# Designing a minibinder for Mycoplasma ribonuclease 3

The target, ribonuclease 3 from Mycoplasma: MESKLSLEEFLNKSFGLSIKDKNLFIKAFTHSSYKGCNPNFKGDYEKLEFLGDSVIGLAIASELFKKDISLGTISTSKDQIVSGSSLAYVGRKLDFQSYIRVGNSCCVISDSIIEDVYEAFIGAVYCEFGFERAKKIVLSSLWSYFLKGELDFYFDYKTKLNTLVGQKYKARAFYSLMDSFPSKEETITFKVSVSWGDGFRSYGLGTTLKKAEQAAAQAALDTYFSKYK

The starting binder, 88 residues long: SEFRREVERALLEAMDALKDYARNRSEENLEELREKVEEAVELLSEGSERSREYGEELREAFEKYESGEIGAFEFSIAIKRAIQYMLQ

Computed backbone of the complex, before any changes:
């Protein structure tokens, strides 16, 4: 027998926000499918999402800039942090899916919708409260989960590498098993290389072939695509 | 070599223990992480001067991580640097 908080009460409890423009935040949590079933429809999250994407990017880039890490690591880390899967993970942890409005034809709140709502929410915070308040929320939510290591498991470095190798070298990345050896009876260490064109590029380690390949891809991105043009 | 493989194993196990602890902050997972980091540091300290430098960086990073001064991302960088050195 739990009463659901209103969106305004939820945002006040979760973020300490004293919202004045309630319709702005209702829009941030409204998918376009809601329009067809609801004559009082006052807009969806699409424009706020566009704005929020830029705010999130700046907030994260400014924090990564402060770190003593290579440009390659800054670039790959930013892509990981602001990826759709990361934003969806954070949105679910914040319970955003409980407040999203969708039309009757939308049976499931997808990760894509949650991603868009997180961005739109940050866009709405920016509009009403300015950049510094929006940044504070990004840092206490998205950045915090990244620093805790919770976002590491949700980025596909192999796909990213193949896209960039295709663009720059007109080639595809290939992975080769270089070594495997037991650590303990139930575990095996895999050493994998990645190459494209006519050259070997990087190695990776993992407890499965897939994990070793992702590690090799991450190392290659850090080394060879730190300044992608 | 067998020593290189042993260091590579230890570093990978430390990374996996970090991921386990980041997902579930239990005392058991913290103790596992501590054990794996100590093993990796000890093995690195038995290598070349460069290997010992990576071991010192790893130990210092772990102390900062345990104290809350840095998070799992920053600590993982120290592990990844040591792995990259070994995979040269």
């Amino acid at each position: 027998m739990e009463s659901k908080l209103s969106l305004e009460e939820f945002l006040n409890k979760s973020f300490g926000l004293s919202i004045k423009d309630k319709n702005l935040f209702i829009k941030a949590f409204t998918h376009s499918s809601y329009k067809g079933c609801n004559p009082n429809f006052k807009g969806d999250y699409e424009k706020l999402e566009f704005l929020g994407d830029s705010v999130i990017g700046l907030a994260i880039a400014s924090e990564l800039f402060k770190k003593d890490i290579s440009l390659g690591t800054i670039s790959t880390s930013k892509d990981q942090i602001v990826s759709g899967s990361s934003l969806a993970y954070v949105g679910r942890k914040l319970d955003f899916q409980s407040y999203i409005r969708v039309g009757n034809s939308c049976c499931v709140i997808s990760d894509s919708i949650i991603e868009d709502v997180y961005e739109a929410f940050i866009g709405a915070v920016y509009c009403e409260f300015g950049f510094e308040r929006a940044k504070k929320i990004v840092l206490s939510s998205l950045w915090s989960y990244f620093l805790k290591g919770e976002l590491d498991f949700y980025f596909d470095y192999k796909t990213k590498l193949n896209t960039l190798v295709g663009q720059k070298y007109k080639a595809r990345a290939f992975y080769s098993l270089m070594d495997s050896f037991p650590s303990k009876e139930e575990t095996i260490t895999f050493k994998v290389s990645v190459s494209w064109g006519d050259g070997f590029r990087s190695y990776g380690l993992g407890t499965t072939l897939k994990k070793a390949e992702q590690a090799a891809a991450q190392a290659a991105l850090d080394t060879y695509f730190s300044k992608y043009k | 070599s067998e020593f290189r493989r042993e260091v590579e194993r230890a570093l990978l196990e430390a990374m996996d223990a970090l991921k386990d602890y980041a997902r579930n902050r239990s005392e058991e997972n913290l103790e596992e992480l501590r054990e794996k980091v100590e093993e990796a540091v000890e093995l690195l300290s038995e290598g070349s001067e460069r290997s010992r430098e990576y071991g010192e960086e790893l130990r210092e990073a772990f102390e900062k991580y345990e104290s809350g001064e840095i998070g799992a991302f920053e600590f993982s960088i120290a592990i990844k640097r040591a792995i990259q050195y070994m995979l040269q």

Binder helix 1 runs across the target's strands, near Phe181, Lys191 and Leu205, and on toward Gly149. Binder helix 4 reaches from target Lys67 and Phe146 to Tyr203. All structures here are models, and every binding effect is computed from them rather than measured. Each mutant is compared with the reference, the best design up to that point.

## Along helices 1 and 4

Does Asp16Arg/Arg81Gln render the binder less effective at binding the target? Yes, far less, by prediction. Binder Asp16 only grazes target Thr207, while Arg81 hydrogen-bonds to the backbone of target Asp68. The mutant reverses one charge and removes another, and no reliable complex emerges to show which matters.

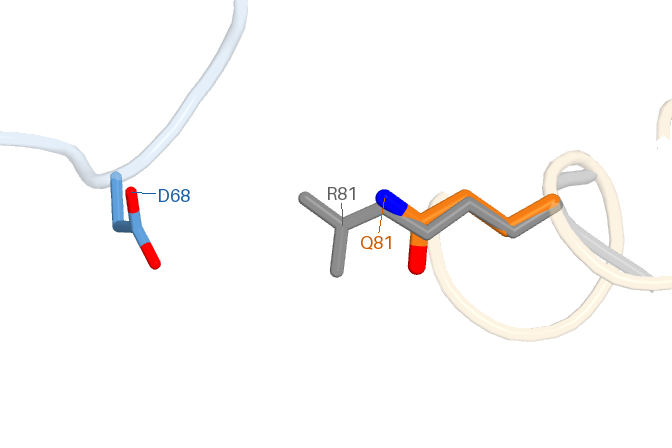
Arg81Gln overlaid on the earlier pose beside target Asp68, with the old side chain gray, the new one orange and target residues blue. These views use one predicted model apiece and draw its polar contacts as dashes; some don't hold up in repeat predictions, and the text doesn't count them.

Would Leu12Glu/Glu13Asp/Leu87Val be a stronger or a weaker candidate? Much weaker, the model suggests. Binder Leu12 rests on target Thr189, Leu205, Gly206 and Thr207, Leu87 lies against Lys191 and Tyr203 through Leu205, and Glu13 is peripheral. The mutant finds no convincing placement. Burying a carboxylate at position 12 is a plausible cause, though it is not tested alone.

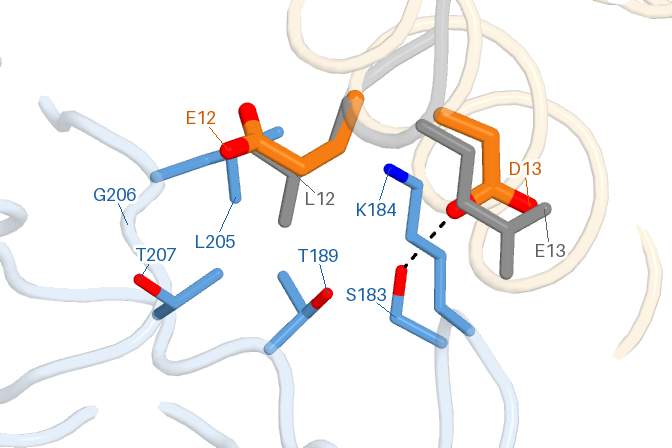
Leu12Glu/Glu13Asp with target Ser183, Lys184, Thr189 and Leu205 through Thr207.

Is binding preserved in the Leu87Ile mutant? Yes, it is predicted to be essentially preserved. Like leucine, isoleucine meets target Lys191, Tyr203 and Leu205. It gives up Gly204 and adds a backbone hydrogen bond to Lys191, apparently an even trade. The starting design remains the reference.

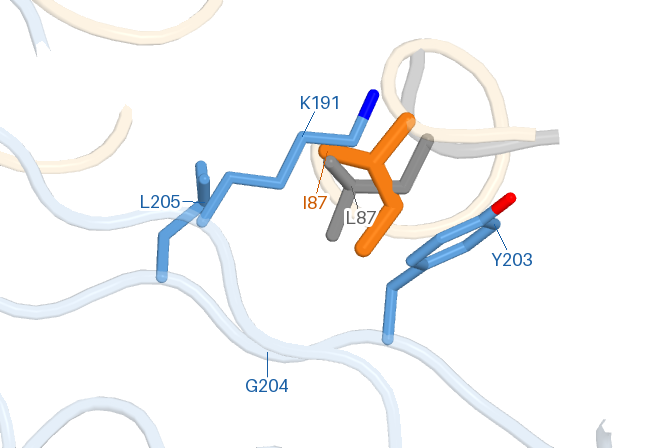
Leu87Ile with target Lys191, Tyr203, Gly204 and Leu205.

Does Arg5Lys/Ala22Ile/Phe73Ile affect how the binder binds? It seems to: predicted binding weakens sharply. In the reference, Arg5 pairs with target Asp179 and lies on Phe181, Ala22 sits against Gly149, and Phe73 contacts Ile69, Ser77 and Phe146. Crowding at position 22 or losing the aromatic ring could hurt, but the mutant's pose is too uncertain to tell.

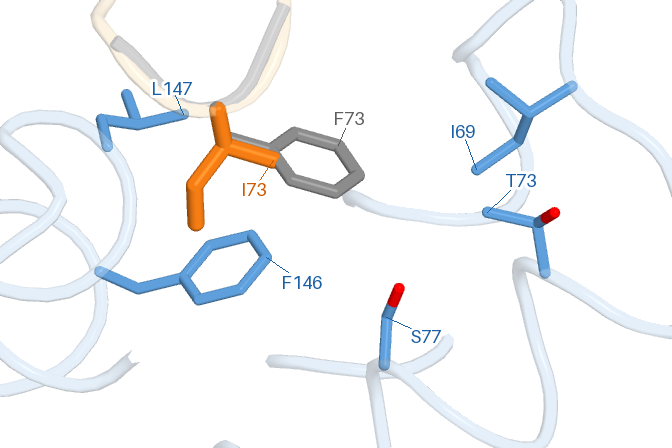
Phe73Ile overlaid on the earlier pose, with target Ile69, Thr73, Ser77, Phe146 and Leu147.

## Around target Leu147 and Asp152

Is Asp16Glu/Lys19Arg/Ala72Tyr a stronger binder than the reference? Yes, it is predicted to be stronger. Binder Asp16 and Lys19 hardly reach the target, whereas Glu16 rests on Thr207 and pairs with Lys211, and Arg19 forms a salt bridge with Asp152 and leans on Phe153. Tyr72 retains alanine's backbone hydrogen bond to target Leu147, covers Lys148 and Gly149, and hydrogen-bonds to Asp152. Longer side chains seem to close gaps, although their shares cannot be separated. All three carry forward.

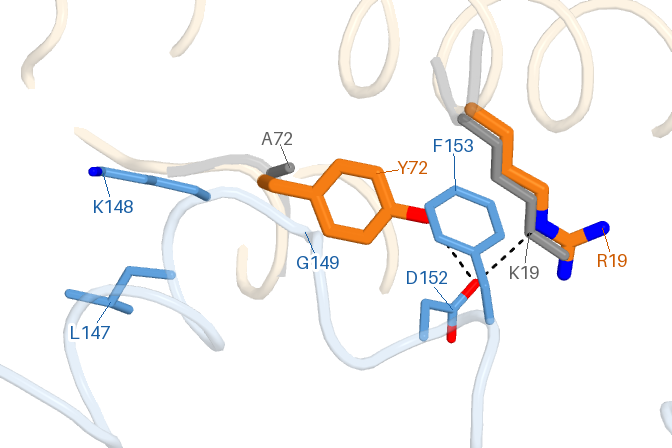
Ala72Tyr and Lys19Arg with target Leu147, Lys148, Gly149, Asp152 and Phe153.

Is Gly71Ala/Ile77Leu/Gln84Asn a stronger or weaker binder than the reference? Stronger, as modelled. The methyl of Ala71 settles on target Leu147, which glycine only brushed. Position 77 stays marginal to target Ile69 and Thr73, and position 84 loses a faint touch on Tyr203 while still skimming Ala219. Ala71 offers the most visible explanation, but it is not isolated. This mutant becomes the reference.

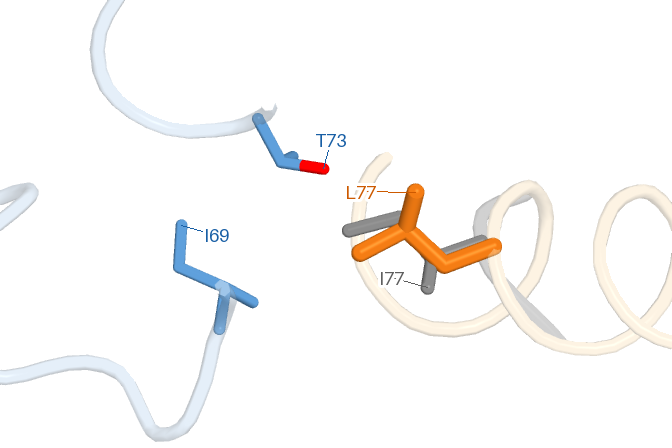
Ile77Leu beside target Ile69 and Thr73.

## The target's strands and their neighbors

Does Arg5Leu/Glu8Gln/Glu16Leu make the binder less effective? Yes, it is expected to bind far less well. Binder Arg5 and Glu8 form salt bridges with target Asp179 and Lys191, and Glu16 lies on Thr207. With all three neutralized, the model cannot place the binder reliably, perhaps because those charge pairs help align helix 1.

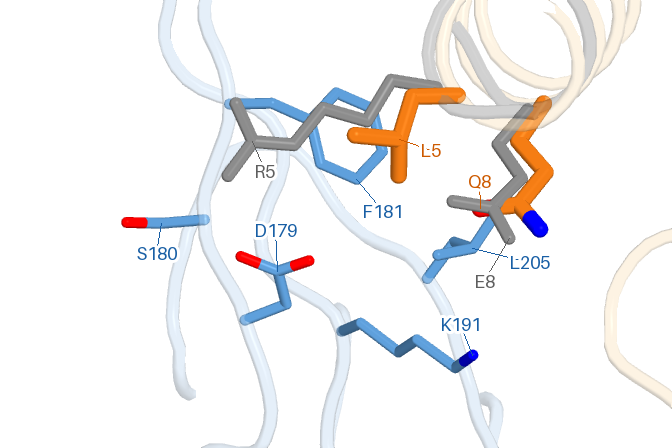
Arg5Leu/Glu8Gln with target Asp179, Ser180, Phe181, Lys191 and Leu205.

Would Lys80Met/Leu87Ala be a stronger or a weaker candidate? Stronger, the prediction suggests. Binder Lys80 scarcely meets target Gln218, while Met80 nestles against Gln218, Ala219 and Asp222, a surface that may suit a flexible, uncharged chain. Ala87 gives up target Gly204 and Leu205, keeps Lys191 and Tyr203, and adds a backbone hydrogen bond to Lys191. Elsewhere, binder Arg9 gains a hydrogen bond to the backbone of target Pro182. The two replacements enter the reference together.

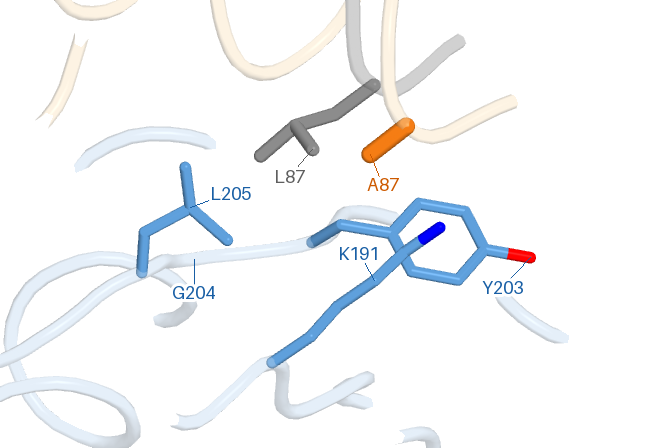
Leu87Ala with target Lys191, Tyr203, Gly204 and Leu205.

Is binding preserved with Gln88Ala? Yes, it is essentially unchanged in the model. Both side chains touch target Tyr203, so the terminal amide appears dispensable. The reference keeps Gln88.

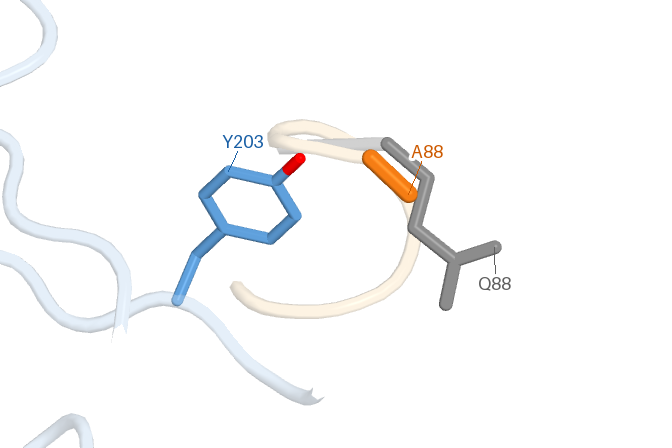
Gln88Ala beside target Tyr203.

Does Arg9Ala/Leu12Phe/Glu16Leu affect binding? It seems to: computed binding falls steeply. Binder Arg9 spans target Phe181 through Ser183, Leu12 fits against Thr189, Leu205 and Gly206, and Glu16 meets Thr207. The mutant has no dependable pose. Alanine cannot supply arginine's side-chain hydrogen bond, and phenylalanine may be too bulky, but the loss cannot be pinned on one replacement.

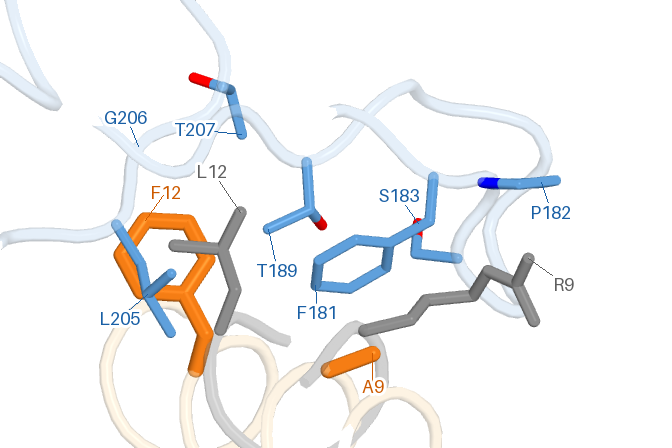
Leu12Phe and Arg9Ala with target Phe181 through Ser183, Thr189 and Leu205 through Thr207.

Is Glu8Ala/Ala22Glu a stronger binder than the reference? No, it is predicted to be much weaker. Ala8 loses glutamate's salt bridge to target Lys191 and only skims Phe181 and Leu205. Glu22 gives up alanine's close fit on target Gly149 and just grazes Lys148. Binder Glu16 and Arg23 also lose their contacts, suggesting that helix 1 loosens along its length.

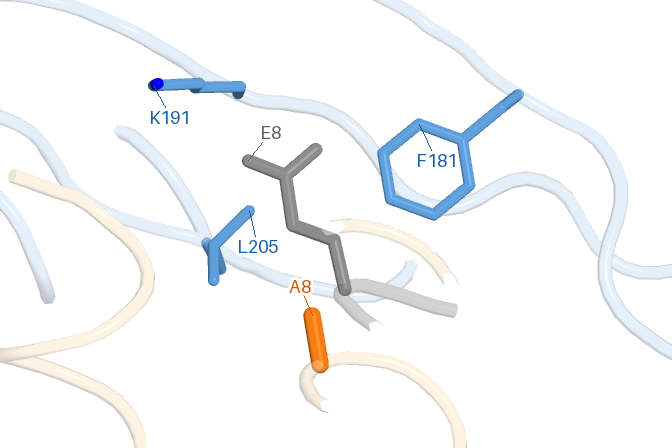
Glu8Ala with target Phe181, Lys191 and Leu205.

## Target Phe153, Gln218 and the wider site

Is Arg23Lys a stronger or weaker binder than the reference? Neither; it is modelled as about on par. Arginine leans on target Phe153 and lysine makes no lasting contact, so this interaction probably contributes little. Arg23 stays.

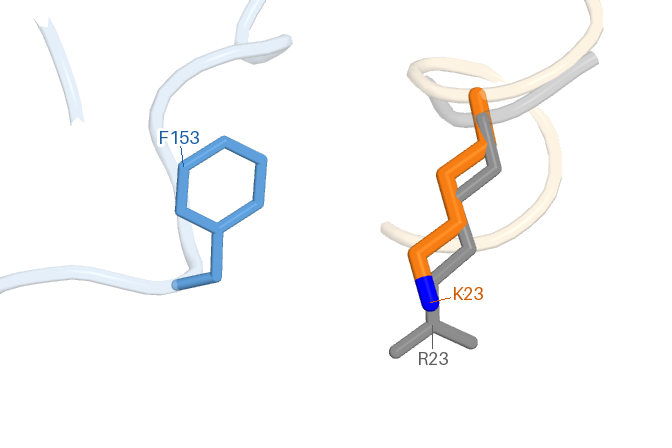
Arg23Lys beside target Phe153.

Does Ser76Lys render the binder less effective? No, it is predicted to be more effective. Serine has no consistent partner, but lysine extends to form a salt bridge with target Asp152 and a hydrogen bond with Gln218. As the only replacement, it earns the credit, probably through its reach and positive charge. It joins the reference.

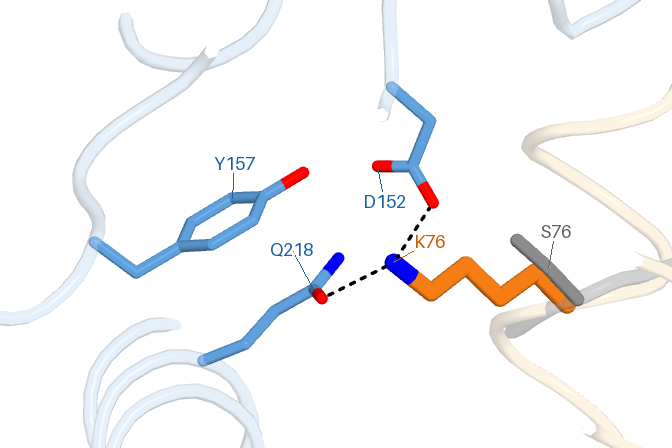
Ser76Lys with target Asp152, Tyr157 and Gln218.

Would Glu8Arg/Glu16Val be a stronger or a weaker candidate? Far weaker, according to the model. The binder adopts a different pose, in which Arg8 has no stable contact and position 16 moves from target Thr207 to Tyr203 and Leu205. Turning the salt bridge with target Lys191 into a repulsion may contribute, as may losing Glu16.

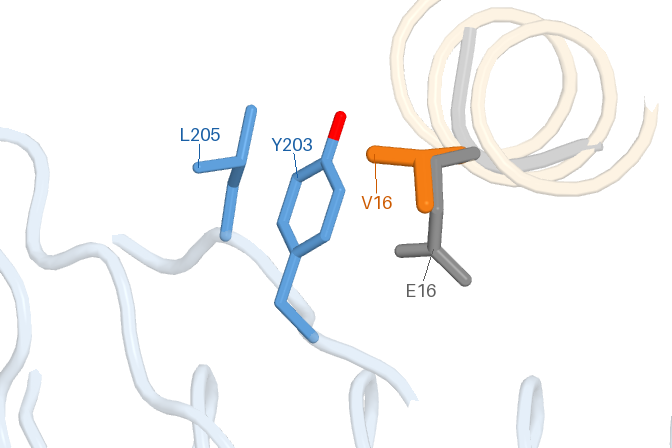
Glu16Val near target Tyr203 and Leu205, with the old binder overlaid on the new pose.

Is binding preserved in the Glu74Trp mutant? Yes, the computed binding is about the same. Tryptophan trades the salt bridge with target Lys67 for contact with Leu64, Lys67, Ile69, Thr73 and Phe146, plus a hydrogen bond to Ser77. Meanwhile, binder Ala22 leaves target Gly149 and Tyr72 loses its hydrogen bond to Asp152, which may offset the gain. Glu74 stays.

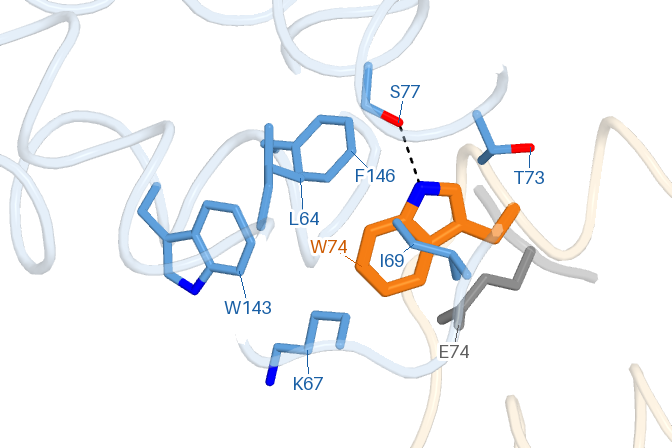
Glu74Trp with target Leu64, Lys67, Ile69, Thr73, Ser77, Trp143 and Phe146.

## What the target asks of a binder

The best design carries Asp16Glu/Lys19Arg/Gly71Ala/Ala72Tyr/Ser76Lys/Ile77Leu/Lys80Met/Gln84Asn/Leu87Ala and is predicted to bind far better than the start.

Its sequence: SEFRREVERALLEAMEALRDYARNRSEENLEELREKVEEAVELLSEGSERSREYGEELREAFEKYESGEIAYFEFKLAIMRAINYMAQ

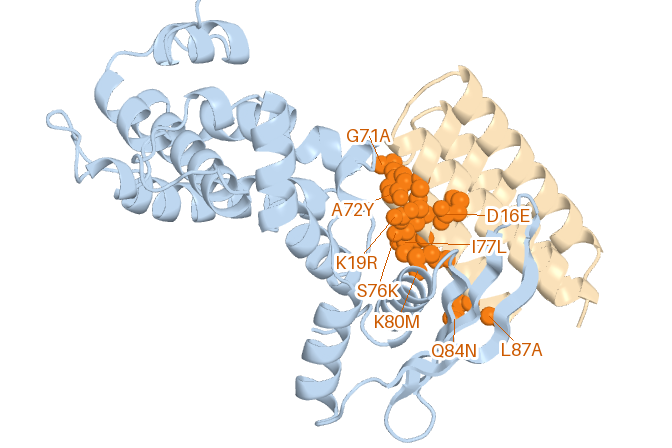
The final complex, with the target pale blue, the binder pale orange and side chains that differ from the start as orange spheres.

On binder helix 1, the predictions favor Arg5 and Glu8 opposite target Asp179 and Lys191, Arg9 near Pro182, leucine at 12 against Leu205, glutamate at 16 by Thr207, and a small residue at 22 against Gly149. Around target Asp152, they favor long side chains that donate hydrogen bonds: Arg19, Tyr72 and especially Lys76. Nonpolar Ala71, Phe73 and Met80 cover target Leu147, Phe146 and Ala219, respectively. Binder positions 23, 74, 87 and 88 tolerate some variation.

The predictions argue against removing or reversing the charges at binder positions 5, 8 and 16, putting charge or extra bulk at 12 or 22, and giving up Arg9, Phe73 or Arg81. These cautions all come from combined replacements, so each is uncertain on its own.